User: The target is the transcription regulator PadR N-terminal domain-containing protein from Cuniculiplasma.

Target sequence: MMGNMFGKRRDLRFTILAVLRSGPKNGAEIMDSVEKMTFGMWRPSPGSLYPMLQKMVDENMIKKEPSGAYSLTQESDSWFGMGHMHNPFSGNSPRNYDEAVDEINGLVNFLEDIKANGSTKLKENKEVLDKIADRIRKLTSD

Starting binder: GYSREQLLVILSLLYGLAAKLGGIPEEDVDFDKFSDSQLTRLLAAAKSAFDDYKKEKEKYGLSDREFYSAFARSMIAIYRAFEKENQ

Predicted structure:
Amino acid sequence: MMGNMFGKRRDLRFTILAVLRSGPKNGAEIMDSVEKMTFGMWRPSPGSLYPMLQKMVDENMIKKEPSGAYSLTQESDSWFGMGHMHNPFSGNSPRNYDEAVDEINGLVNFLEDIKANGSTKLKENKEVLDKIADRIRKLTSD
Amino acid sequence: GYSREQLLVILSLLYGLAAKLGGIPEEDVDFDKFSDSQLTRLLAAAKSAFDDYKKEKEKYGLSDREFYSAFARSMIAIYRAFEKENQ
């Protein structure tokens, strides 16, 4: 039953809104916050998180700042009252080509976010990342 | 400090995840009936229970399922204890 507005607040959308109540965060910071909030029990995958963030931006529940961080809109306060059932435990592993592409795109978004957060790991792994880029490019080559 | 809205989401997530991973049926819980102070104390109690069961898991070699089942049941026990405060 969802009759008390927040009875089963396990929707990824509600989780994102809850995380962002502490201030603007990019996708990687949101993932870290969810993991911390759930005692390590759940870390949303990039392939599920980033498409949801985009959908929430499109719905004006959140906005993307020029910095790449997401923040709550004034409309987000009303979304807590509407409730929306969504399985937050689905989509952890890709089951088809489209889901695999979403996961790759999500991982790239994650790497972009950790770079923006000051990580030097991308430079330390340049050779590996260059090889990965080459392999991805070859997937569509004859 | 978490806000009230954050505490409600966190507690629901912890219980729902634990019940699912522990393979036990969810009881119908409503954290919104507790005060802000009670929610803060409830989260602290849940964290303490989680850490205790994690130590037991390591010490006795419990499966993930046994661990999460025990934690989910402890959250219900904590929930019921706070309900009695309101009576």

Reply: All structures and outcomes here are computed predictions, with no experimental check.

User: The first step is L8Y/D32S/Y68W. Binder L8 rests on target F6 and R9, D32 grazes R9, and Y68 lies against M41. What happens?

Reply: Computed binding goes down sharply. W68 still meets M41, but Y8 and S32 have no lasting contacts. The binder shifts, losing links to target R9, R10 and F89. The larger rings may fit poorly, though no edit can be singled out.

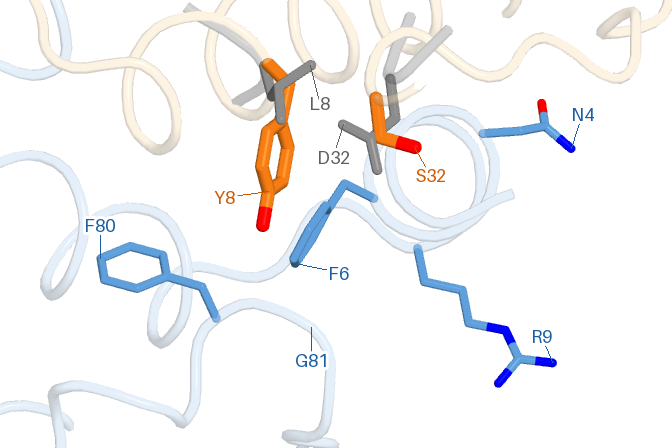
L8Y and D32S near target F6 and R9, with old side chains gray, new ones orange and target residues blue. Dashes in these pictures mark polar contacts in a single prediction; a bond that most other predictions lack is treated as absent in the text.

User: What about L8E/L17M/V29K? Binder L8 touches target F6 and R9, L17 sits among T38, M41, W42 and F89, and loop residue V29 brushes G7.

Reply: It ranks worse than the start. M17 keeps the leucine's partners, while E8 and K29 hold nothing, and contacts with target R9, T15 and R21 fade. The new charges are plausible causes, but neither is tested alone.

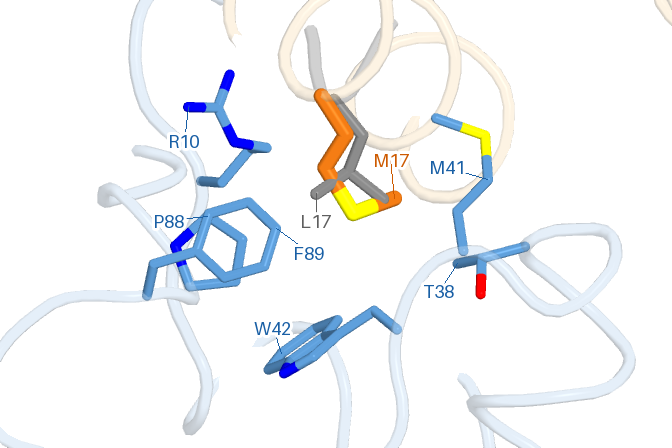
L17M with target T38, M41, W42 and F89.

User: And K47I? That lysine, in the binder's second helix, leans on target F39.

Reply: This is predicted to be harmful. I47 still touches F39 and binder L21 gains target M41, but binder Y2 loses M37 and F50 loses M41. A side chain branched near the backbone may sit less well here than a long, flexible one.

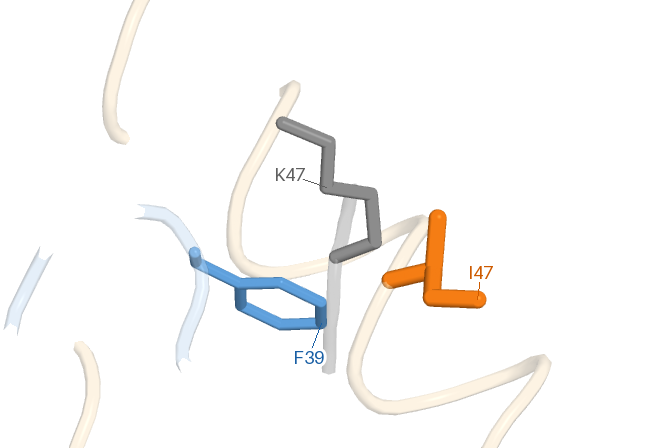
K47I beside target F39.

User: In the same helix, F50 contacts target F39 and M41. How does F50M fare?

Reply: Computed binding goes down. Methionine reaches the same partners, so the contacts alone don't explain it. A flat, rigid ring may fill this hydrophobic spot better.

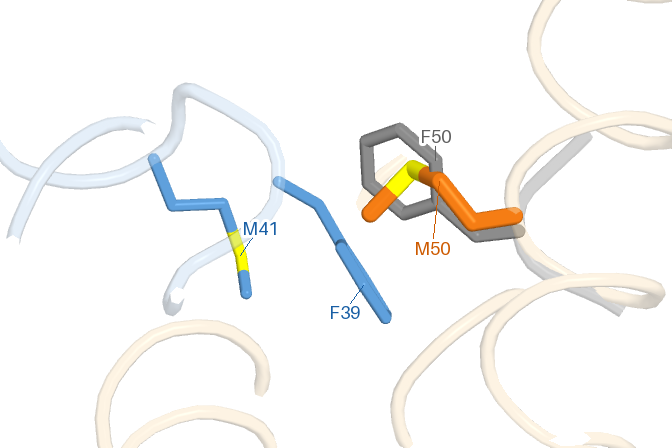
F50M with target F39 and M41.

User: Next is Q6M/L13E/L14M, in the first helix. Q6 hydrogen-bonds to target S22 and the A18 backbone, and touches R21. L13 lies against R10, T15, T38 and W42, and L14 against T38, F39 and M41.

Reply: The set is predicted to be very damaging. The binder can no longer be placed reliably, so its contacts are unknown. Removing Q6's hydrogen bonds and putting a charge beside target W42 could both contribute.

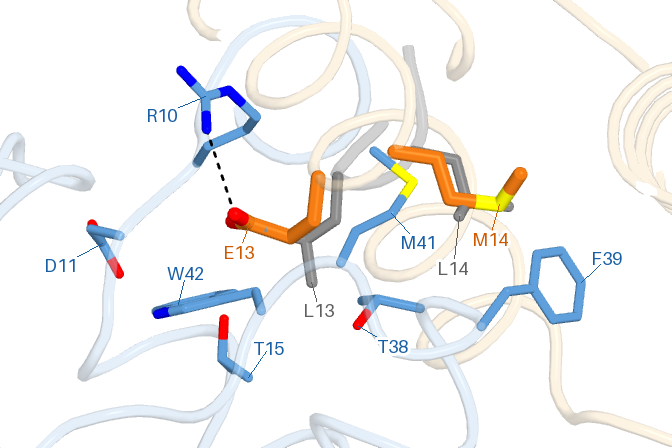
L13E and L14M near target R10, T15, T38, F39, M41 and W42.

User: What does E5Y/L17Y/K20I do? Binder E5 touches target R21, L17 meets T38, M41, W42 and F89, and K20 also reaches F89.

Reply: It ranks far worse. Y5 finds the target's L17, A18, F80 and M85 and hydrogen-bonds to the F14 backbone. However, Y17 keeps only M41 and W42, I20 disengages, and binder L8 and V9 leave R9. The new contacts seem to come at the expense of the original fit.

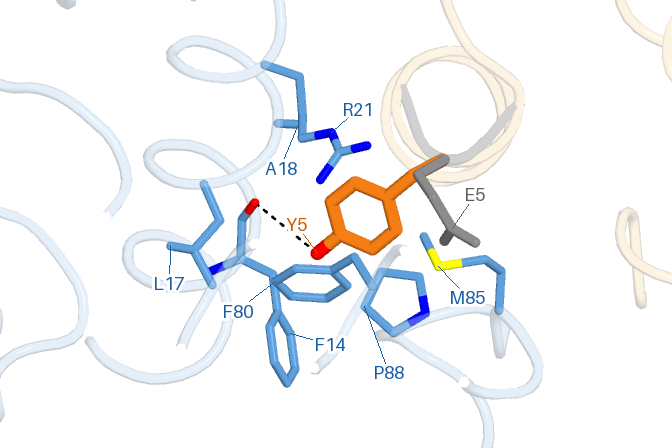
E5Y near target F14, L17, A18, F80 and M85, with the old binder laid onto the new pose.

User: How about S12A/L13V/K20L? Binder S12 rests on target R9, L13 on R10, T15, T38 and W42, and K20 on F89.

Reply: These edits are predicted to impair binding. A12 touches F6 instead and L20 stays with F89, while V13 loses T15 and T38. Valine may be too short to span that site, although the other edits could share the cost.

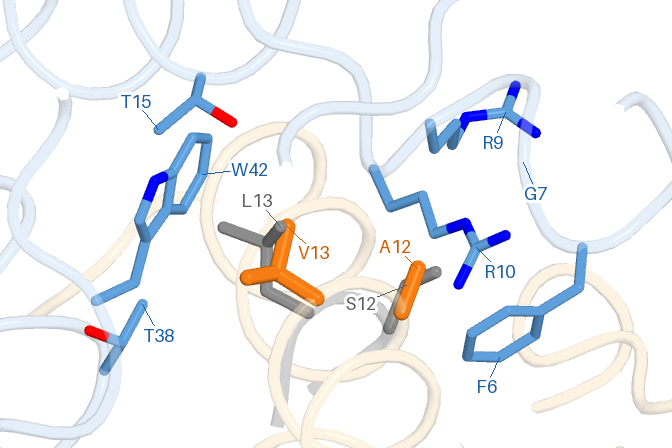
L13V and S12A with target F6, R9, R10, T15, T38 and W42.

User: Binder S3, in the loop before the first helix, only skims target R21. What comes of S3D?

Reply: Computed binding goes up, and this becomes the running best. D3 lies against R21 and forms a salt bridge with it. As the only edit, it earns the credit, most likely by pairing a negative charge with the arginine.

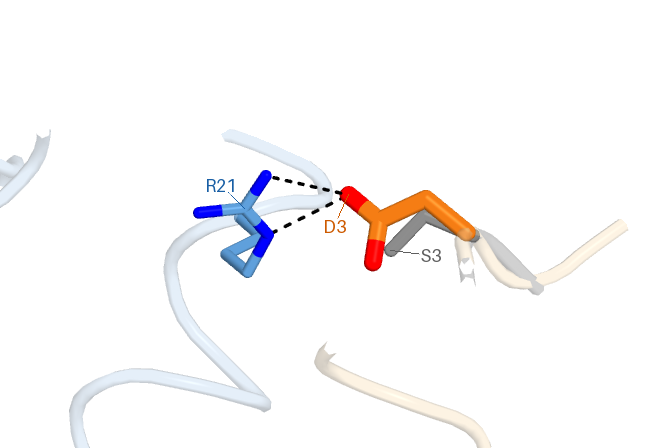
S3D beside target R21.

User: On that design, what about S12E/D28P/K47Q? Binder S12 now hydrogen-bonds to target R10, including through the backbone. D28 has no regular partner, and K47 touches F39.

Reply: The combination is predicted to be harmless, with no gain, so it is not kept. E12 retains the backbone bond, touches R9 and forms a salt bridge with R10. P28 stays clear of the target. Q47 holds F39, suggesting that a flexible side chain can serve there without a charge.

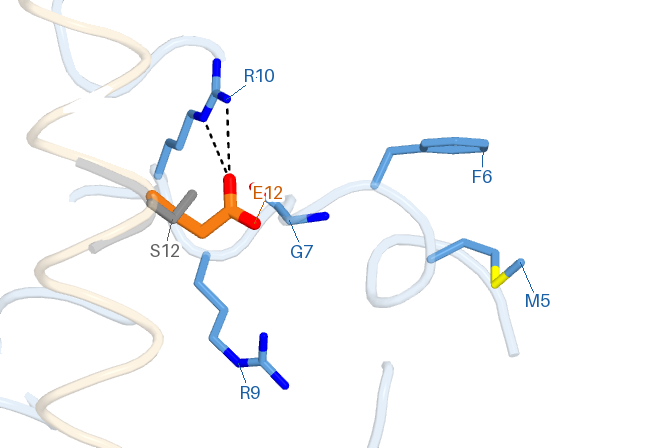
S12E near target R9 and R10.

User: And S12E alone, replacing the serine that bonds to target R10?

Reply: It ranks about the same, and the running best stands. The backbone bond, R9 contact and R10 salt bridge all reappear. Trading a hydrogen bond for a salt bridge may gain little once the cost of stripping water from the charges is paid.

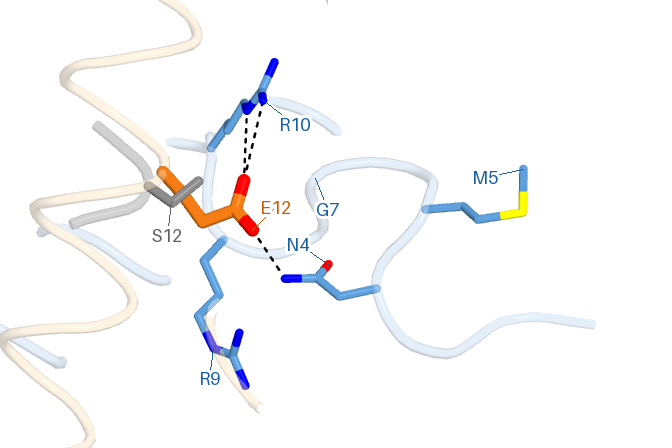
S12E on its own, with target R9 and R10.

User: Next is Y15F/L17F/D28E. Binder Y15 brushes target R10, L17 contacts T38, M41, W42 and F89, and D28 has no partner.

Reply: These are predicted to be tolerated, without advantage, and are not carried forward. F17 exchanges T38 for P88, and E28 grazes N4. Binder F15, V29 and F31 all meet target F6. That extra hydrophobic contact apparently adds little, or is offset elsewhere.

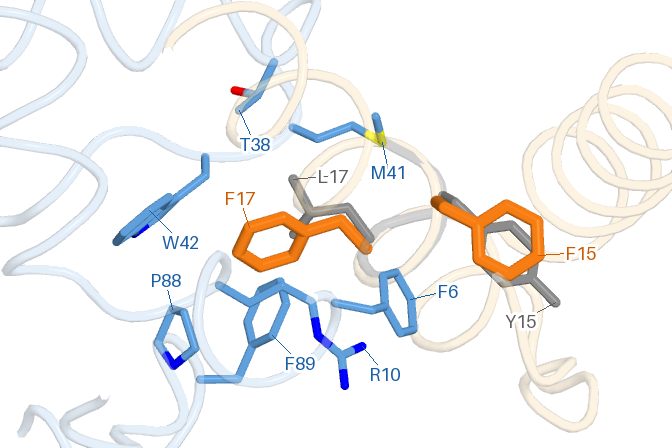
L17F and Y15F with target F6, R10, M41, W42, P88 and F89.

User: What of Q6M/L14Q/L43V? Binder Q6 bonds to target A18 and S22, L14 lies on T38, F39 and M41, and L43 touches F39.

Reply: Computed binding goes down steeply. M6 only skims A18, V19 and M37, V43 falls short of F39, and binder Y2 loses M37. Q14 keeps F39 and M41 and bonds to the M37 backbone, but loses T38. That bond probably cannot repay the lost polar and hydrophobic contacts.

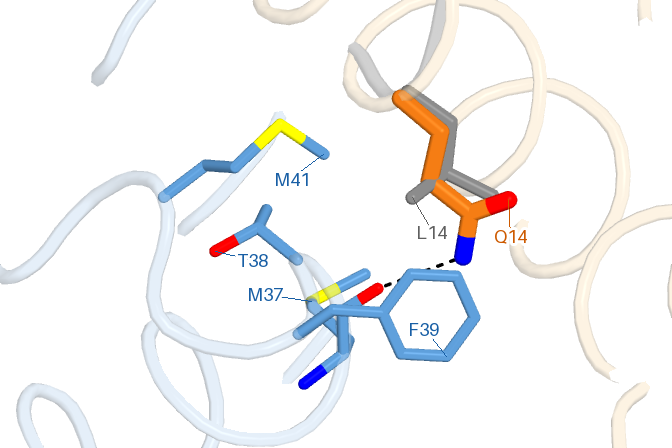
L14Q with target M37, T38, F39 and M41.

User: Binder V9, in the first helix, sits against target R9 and A18. How does V9E do?

Reply: It is predicted to be damaging. E9 touches F14, T15 and A18 and hydrogen-bonds to T15's side chain and backbone, but it leaves R9, and binder L13 loses R10. Partly burying a charge likely costs more than those bonds return.

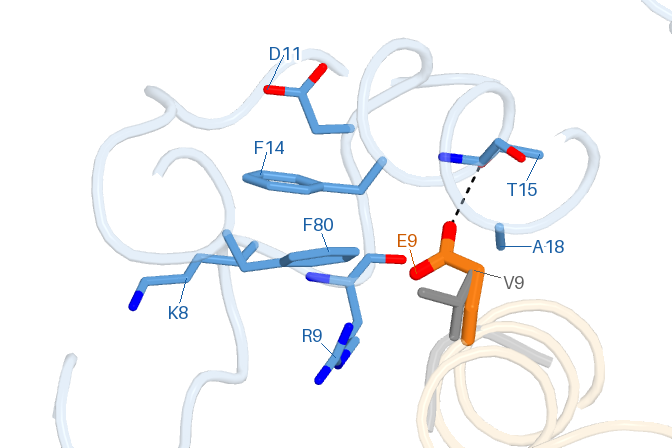
V9E among target R9, F14, T15 and A18.

User: And E5A/L13Y/L14H? Binder E5 meets target R21, L13 touches R10, T15, T38 and W42, and L14 touches T38, F39 and M41.

Reply: This ranks far worse than the running best. A5 keeps R21, but Y13 loses R10 and T15, and H14 gives up M41 while bonding to the M37 backbone. Binder L17 also parts from T38 and W42. The polar rings may disturb the leucines' close fit, though their separate effects are unknown.

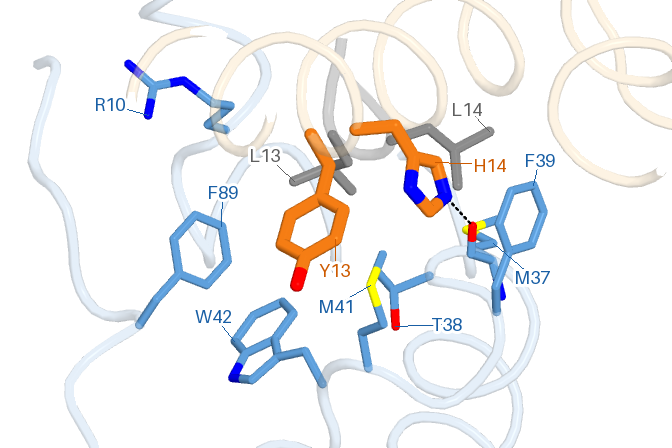
L13Y and L14H near target R10, M37, T38, F39, M41 and W42.

User: What about L17W alone, where the binder's leucine meets target T38, M41, W42 and F89?

Reply: Computed binding holds level, so the leucine stays. W17 keeps only M41 and W42, while binder V29 and F31 pick up target F6. The position seems to have room for a large ring without profiting from it.

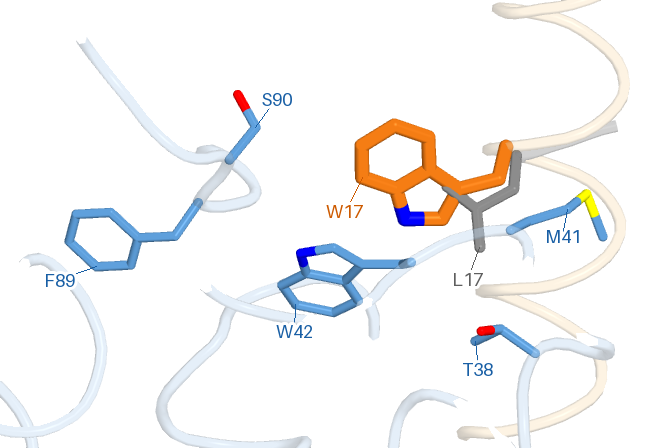
L17W with target T38, M41, W42 and F89.

User: Now D3P/S12V/F50V. Binder D3 forms the salt bridge with target R21, S12 bonds to R10, and F50 rests on F39.

Reply: They are predicted to impair binding severely. No dependable placement emerges, leaving no contacts to interpret. Losing the salt bridge, the serine hydroxyl and the aromatic ring could each matter.

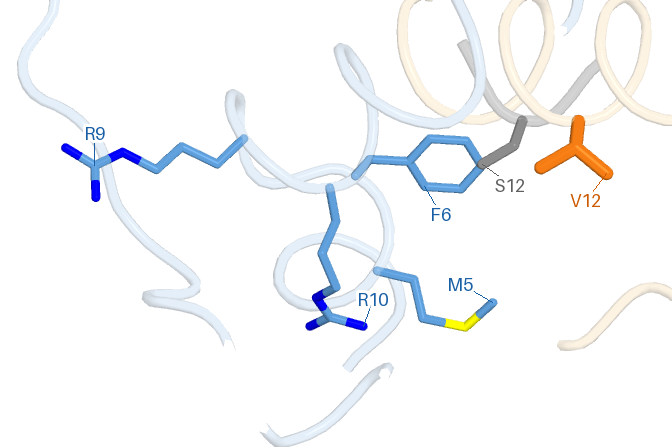
S12V near target R9 and R10.

User: How does Y2D/Q6M/K20D turn out? Binder Y2 lies on target M37, Q6 bonds to A18 and S22, and K20 touches F89.

Reply: The set is predicted to be very harmful. The binder shifts, neither aspartate finds a lasting partner, and M6 just brushes A18 and M37. Short acids probably suit those hydrophobic neighbors poorly, and methionine cannot reproduce glutamine's hydrogen bonds.

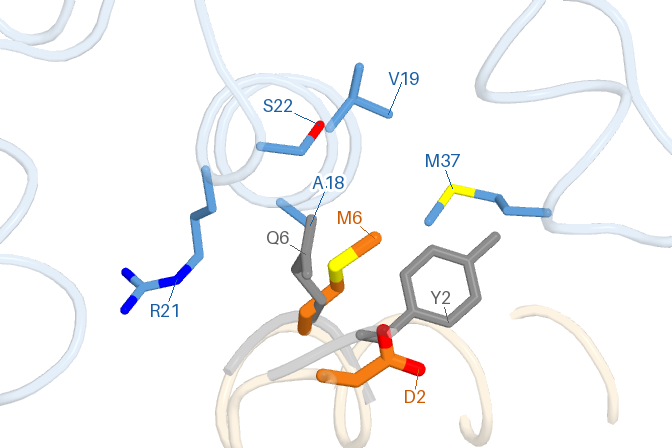
Q6M and Y2D near target A18, R21, S22 and M37.

User: What happens with S12N/L21K/Y68H? Binder S12 bonds to target R10, L21 at the end of the first helix grazes M41, and Y68 in the third helix lies against M41.

Reply: This is predicted to improve binding and becomes the running best. N12 keeps the backbone bond to R10. K21 lies along M41 and hydrogen-bonds to its backbone, H68 stays on M41, and binder F71 now reaches it too. A closer fit around M41 is a plausible reason, but no edit is isolated.

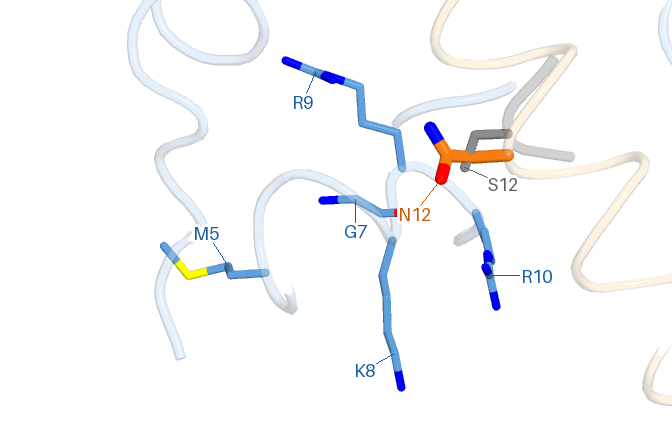
S12N near target R9 and R10.

User: And A46W on that design? This alanine in the binder's second helix makes only faint contact with target F39.

Reply: It ranks no better or worse, and is not kept. W46 still only grazes F39, while binder E5 loses target F80 and F71 loses M41. The added bulk seems poorly placed to build useful contact.

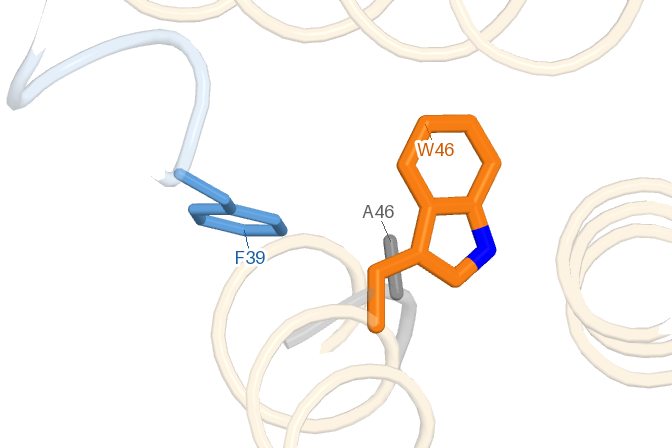
A46W beside target F39.

User: Which design is best overall?

Reply: The one carrying S3D/S12N/L21K/Y68H. It ranks far better than the start, and its interface is predicted with confidence.

Final binder: GYDREQLLVILNLLYGLAAKKGGIPEEDVDFDKFSDSQLTRLLAAAKSAFDDYKKEKEKYGLSDREFHSAFARSMIAIYRAFEKENQ

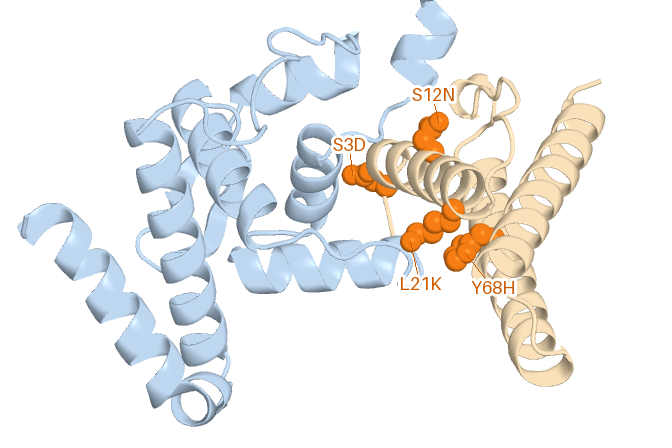
The final complex, with the target pale blue, the binder pale orange and side chains that differ from the start as orange spheres.

User: What does this target want from a binder?

Reply: The predictions favor hydrophobic cover for target M37, T38, F39, M41 and W42. Binder L13, L14 and L17 form its center, with Y2 and I10 on M37, and L43, K47, F50 and F71 around F39. Every set replacing L13 or L14 ranks worse, though neither is changed alone. Position 17 accepts phenylalanine or tryptophan, position 50 prefers phenylalanine to methionine, and position 47 seems to suit a flexible side chain.

Around that patch, the predictions favor well-placed polar groups. An acid at binder position 3, facing target R21, is the one isolated gain. The best design also has Q6 bonding to target A18 and S22, N12 and E26 to R10, and D32 to R9, with K21 and H68 beside M41.

They argue against glutamate in place of the small, nonpolar V9, against isoleucine at 47 and, from combined edits only, against giving up Q6 or L8. Extra bulk at binder position 46 and a salt bridge from position 12 bring no predicted benefit, so a new contact is worth little unless it improves on the fit already there.